Q: A lone tryptophan sits among the helical residues of this site, on a WXG100 family type VII secretion target from Gammaproteobacteria.

The target: MNKLNNITLTEYDFRQLNLMKETLGAYVENKIPLNVLIDRLRDLLDCLQDVNNEWKEQFYEHWLSLEQVYAVALDRNEPQSQYESYINDSVKGMDSLLGL

The starting minibinder: MSRERRARARKRAGRVLKAIFERNSARALVEKAAEHPDVDEDALEEAREVVERVLEEAEEDEDEDEIAERIEEGLGPEGARAAIDIIALVKGLR

How should I read what follows?

A: All structures and binding effects here are inferred by computation, not observed. Mutated residues are the binder's, and the partners they touch are the target's. Each round is compared with the baseline, the best design so far.

Q: Arg12, on the binder's first helix, forms salt bridges with Asp39 and Glu67 and rests against Tyr70 and Ala71. Claim: R12N makes a better binder. Agree?

A: Disagree; it is predicted to bind far worse, with no reliable placement on the target. Short, neutral asparagine probably cannot bridge the two carboxylates.

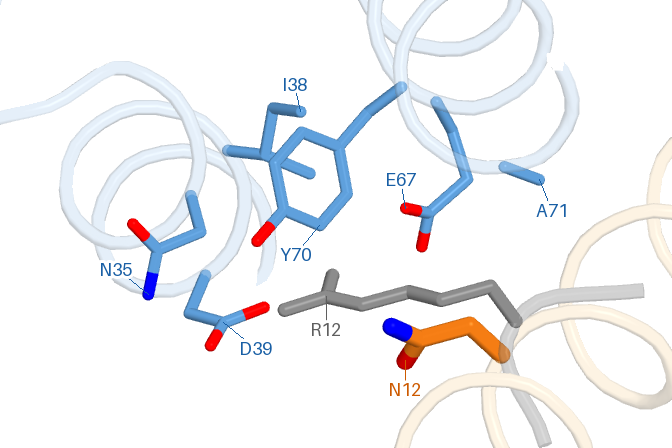
R12N overlaid on the baseline pose near Asp39 and Glu67, with the old side chain gray, the new one orange and target residues blue. Dashes in these pictures mark polar contacts in a single prediction; some don't hold up in repeat predictions, and the text doesn't count them.

Q: Arg5, also on helix 1, hydrogen-bonds to the backbone of Leu74 and Asp75. Lys91, on helix 5, hydrogen-bonds to Ser65 and touches Gln68. How would R5V with K91R fare?

A: Likely far worse, and the binding geometry becomes uncertain. Valine's side chain cannot donate hydrogen bonds, which may matter, but this round cannot separate the two mutations.

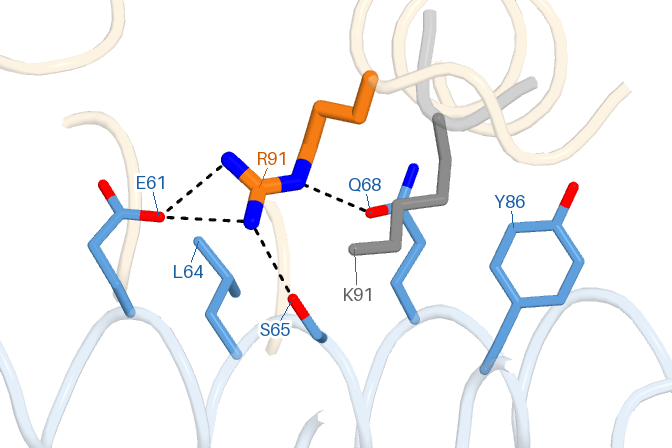
K91R beside Ser65 and Gln68.

Q: On helix 5, Ile87 meets Gln68 and Ala88 meets Val72. Does I87V with A88V outperform the baseline?

A: No, it is predicted to underperform, and no dependable pose emerges. Shortening one side chain while enlarging its neighbour may spoil the fit.

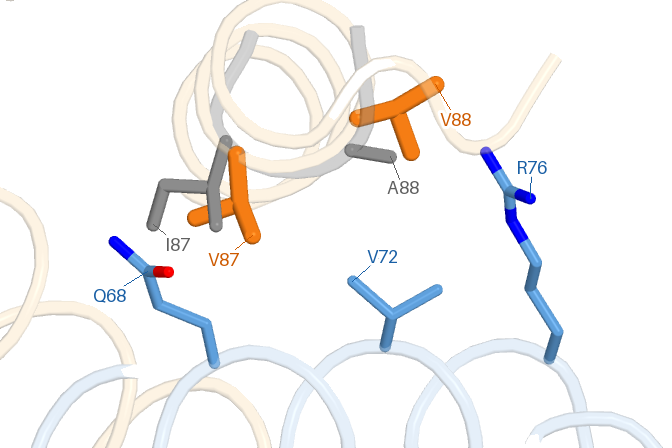
I87V and A88V near Gln68 and Val72.

Q: Back to Arg12, between Asp39 and Glu67. Would R12E hurt binding?

A: Yes, it is predicted to hurt badly. The complex is too uncertain to describe, but a third carboxylate would presumably repel those two.

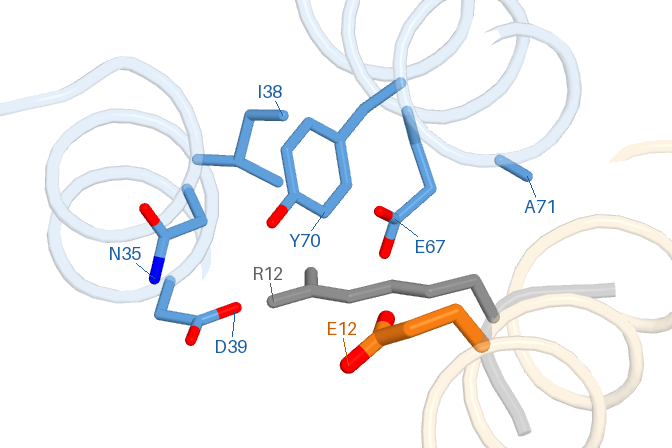
R12E overlaid on the baseline pose near Asp39 and Glu67.

Q: Val16 on helix 1 touches Leu64, Glu67 and Gln68, while Ile84 on helix 5 touches Val72 and Asp75. What happens with V16L and I84F?

A: Predicted binding increases, and both carry forward. Leu16 lies against Glu67 and Gln68, and Phe84 against Ala71 and Asp75. The binder's Ala19 now reaches Leu64, its Ile87 reaches Val72, and its Glu64 pairs with the target's Arg42. Larger hydrophobic groups may fill the interface better, though neither earns the credit alone.

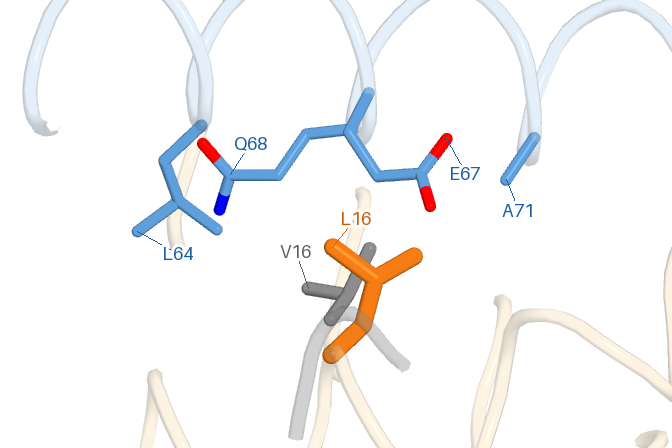
V16L among Leu64, Glu67 and Gln68.

Q: Ile20, on helix 1, now only grazes Gln68. Does I20K leave binding unchanged?

A: No, predicted binding drops sharply, with no trustworthy pose. Ile20 lay against Leu64 in the starting design, so a charge may be unwelcome in these greasy surroundings.

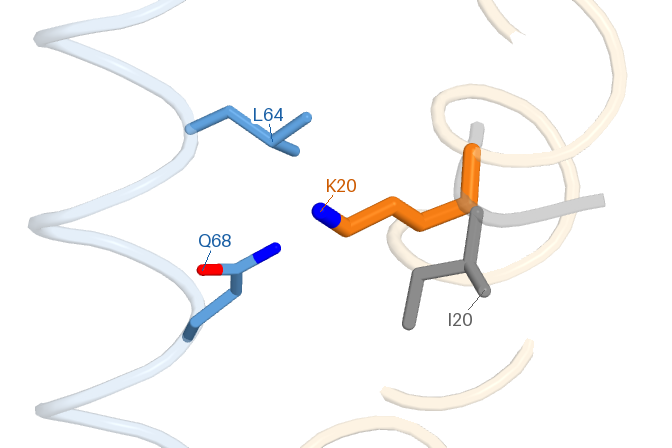
I20K near Leu64 and Gln68.

Q: The binder's Asp42, on helix 3, has no lasting contact with the target. Claim: D42E binds better. Agree?

A: Agree, it is predicted to, and it joins the baseline. Glu42 makes no steady contact either, so the interface offers no explanation. Glutamate's greater liking for helices might contribute.

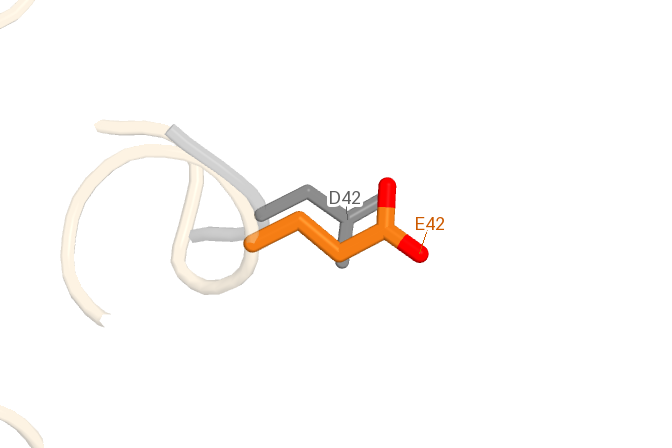
D42E, with no target residue close enough to draw.

Q: Arg15 on helix 1 leans on Trp63 and the like-charged Arg42. Val90 on helix 5 just brushes Gln68. How would R15V with V90I fare?

A: Likely far worse, without a credible pose. Arg15 paired with Asp39 and Glu67 in the starting design, so its charge may be useful despite Arg42, though V90I could also be responsible.

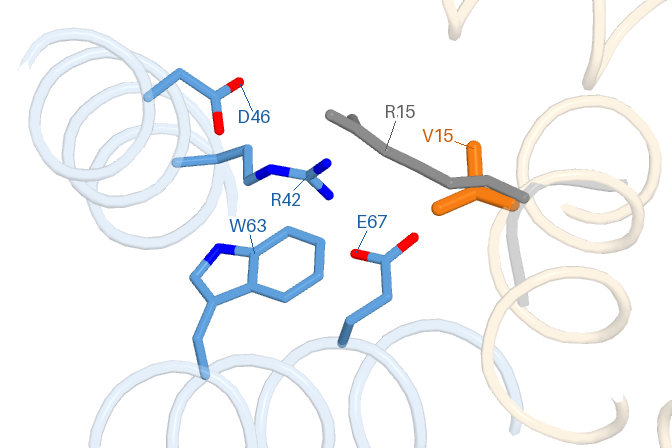
R15V near Arg42, Trp63 and Glu67.

Q: Neither Ala13 on helix 1 nor Ala47 on helix 3 keeps a contact with the target. Does A13L with A47L outperform the baseline?

A: Yes, in the prediction, and both are kept. Neither leucine settles on the target. Phe84 gains Val72, while Arg12 leaves Ala71, Ala19 leaves Leu64 and Arg15 moves away from Arg42. Altered packing within the binder may be adjusting its helices.

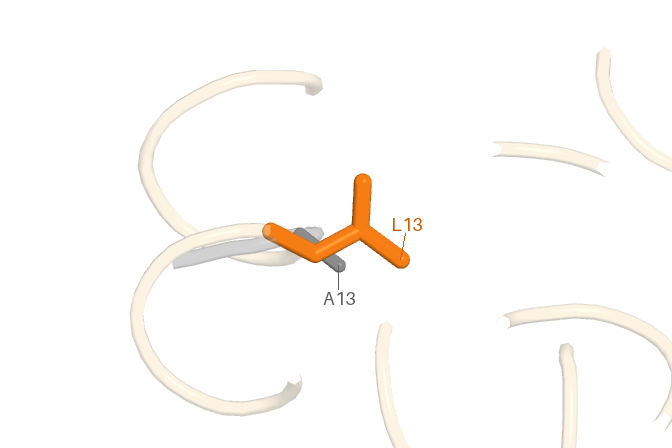
A13L, with no target residue close enough to draw.

Q: Lys91 hydrogen-bonds to Ser65 and touches Gln68. Leu93, in the binder's tail, nestles among Val69, Val72, Tyr83 and Tyr86. Would K91R with L93Y hurt?

A: No, the pair should help, according to the prediction, and both enter the baseline. Arg91 keeps lysine's contacts. Tyr93 keeps leucine's and adds a hydrogen bond to the Val69 backbone, a plausible source of the gain. Arg91's presence here also points toward R5V as the earlier problem.

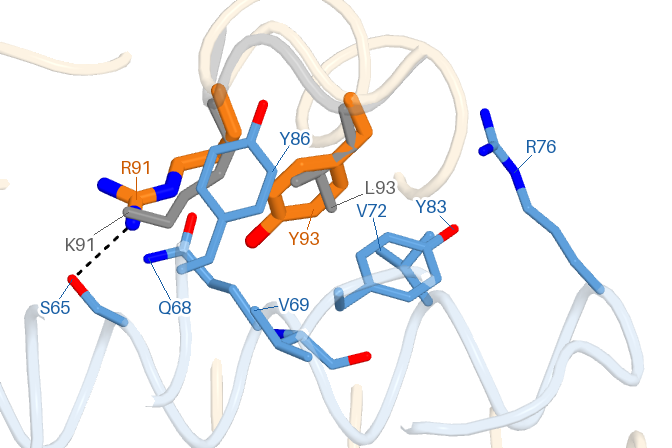
L93Y and K91R near Ser65, Val69, Tyr83 and Tyr86.

Q: Tyr93 has that backbone bond and its four packing partners. What happens with Y93L alone?

A: Predicted binding decreases. Leucine touches the same partners but loses the bond, and Arg12's added packing against Glu67 does not compensate. This isolates tyrosine's contribution, probably from its hydrogen bond and broader ring.

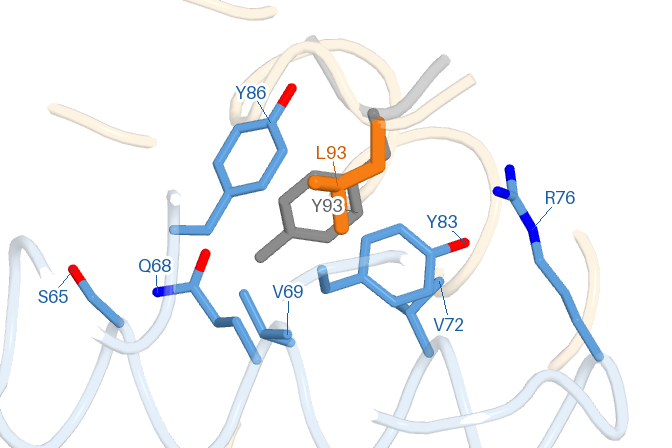
Y93L among Val69, Val72, Tyr83 and Tyr86.

Q: Ala9 on helix 1 sits against Leu74 and Asp75, and Arg91 bonds to Ser65 and touches Gln68. Does A9I with R91K leave binding unchanged?

A: No, it is expected to go down. Ile9 keeps the same partners, while Lys91 leaves Ser65 and bonds to Gln68. Hydrogen bonds from Arg5 to Asp75 and from the binder's Ser25 to Glu61 disappear. The bulkier Ile9 may nudge the helix, but either mutation could be the cause.

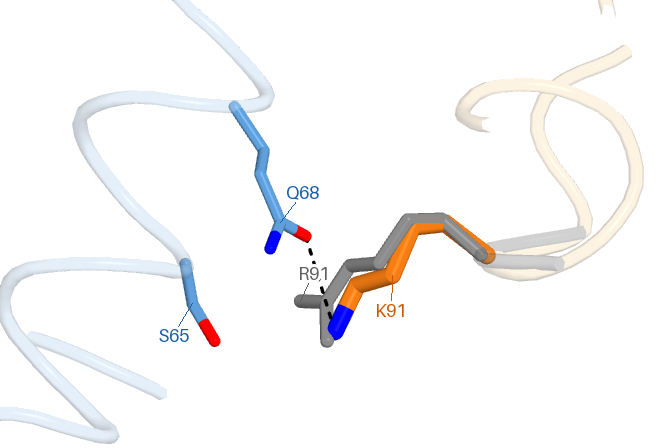
R91K beside Ser65 and Gln68.

Q: Ile20 now rests on Leu64, and Tyr93 bonds to Val69. Claim: I20K with Y93L binds better. Agree?

A: Disagree; it is modelled as far worse. Lys20 touches Leu64 and hydrogen-bonds to Gln68, while Leu93 again lacks the backbone bond. The loss exceeds that of Y93L alone, suggesting that lysine's new bond does not repay the cost of sheltering a charge.

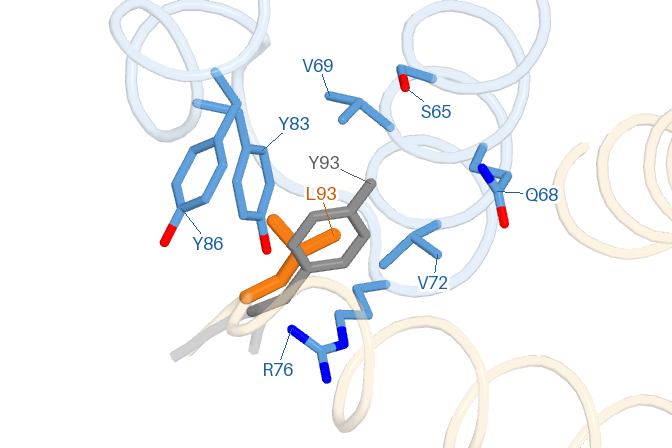
Y93L near Val69, Tyr83 and Tyr86.

Q: Arg12 still bridges Asp39 and Glu67 and lies against Tyr70. How would R12K fare?

A: Likely far worse, with no convincing placement. Positive charge alone seems insufficient: arginine's longer reach and forked guanidinium probably let it hold both carboxylates at once.

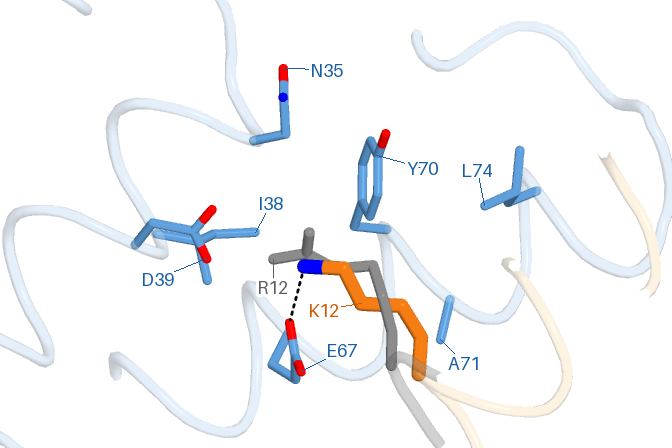
R12K near Asp39, Glu67 and Tyr70.

Q: Leu89, on helix 5, has no persistent partner on the target. Does L89I outperform the baseline?

A: No, they are predicted to perform alike, so the baseline stands. Ile89 also stays clear of the target. Arg12 adds packing against Glu67, and the binder's Arg23 against Glu57, without evident benefit.

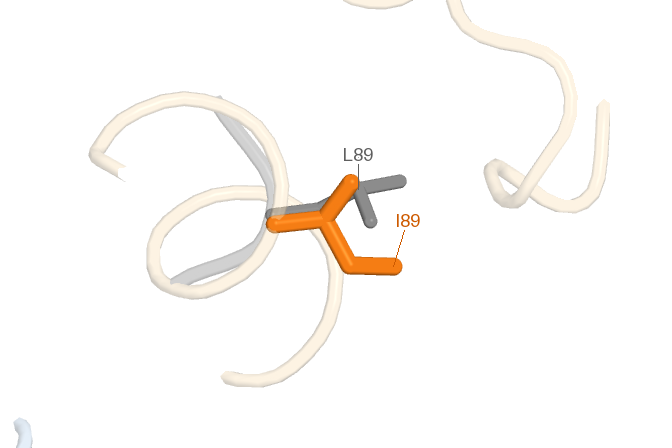
L89I, with no target residue close enough to draw.

Q: The binder's Glu46, on helix 3, makes no steady contact. Would E46R hurt?

A: No, likely no real effect, and it is not kept. Arg46 finds no partner either, which may be why reversing the charge matters so little.

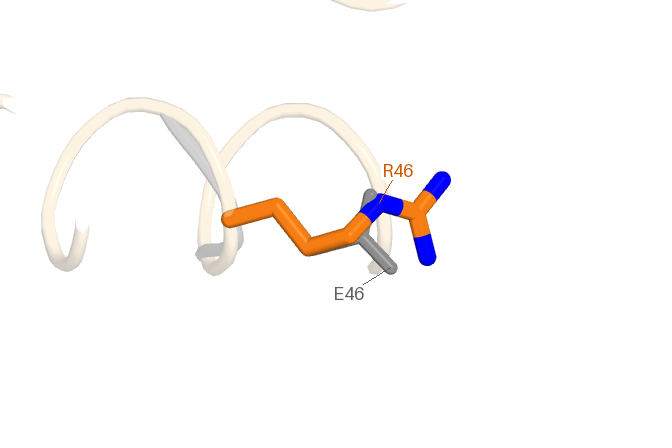
E46R, with no target residue close enough to draw.

Q: Which design is best overall?

A: The one carrying A13L, V16L, D42E, A47L, I84F, K91R and L93Y. It is predicted to bind far better than the start, with a confidently modelled interface.

Its sequence: MSRERRARARKRLGRLLKAIFERNSARALVEKAAEHPDVDEEALEELREVVERVLEEAEEDEDEDEIAERIEEGLGPEGARAAFDIIALVRGYR

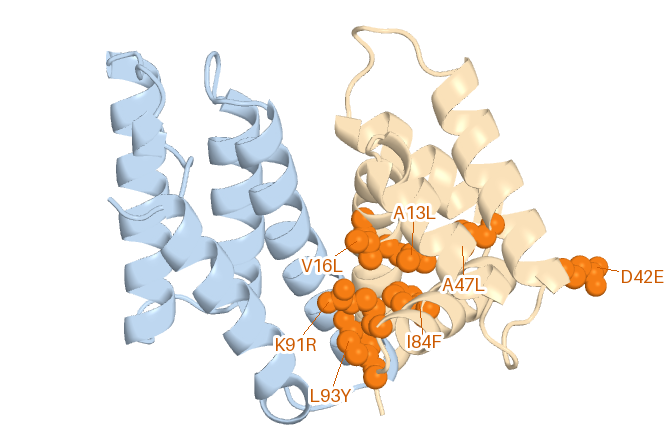
The final complex, with the target pale blue, the binder pale orange and the changed side chains as orange spheres.

Q: What does this target want from a binder?

A: The predictions favor arginine at binder position 12, bridging Asp39 and Glu67, and tyrosine at 93, packing among Val69, Val72, Tyr83 and Tyr86 while bonding to backbone. They favor hydrophobic Ile20 against Leu64, and Leu16 with Phe84 along the stretch from Glu67 to Asp75.

With less certainty, since these were only changed in pairs, they favor Arg5 for the Leu74 and Asp75 backbone, Arg15 near Asp39, Arg91 at Ser65 and a small residue at 9. Away from the interface, Glu42 and the Leu13 and Leu47 pair appear to help indirectly.

They argue against asparagine, glutamate or even lysine at 12, lysine at 20, leucine in place of Tyr93, and valines together at 87 and 88.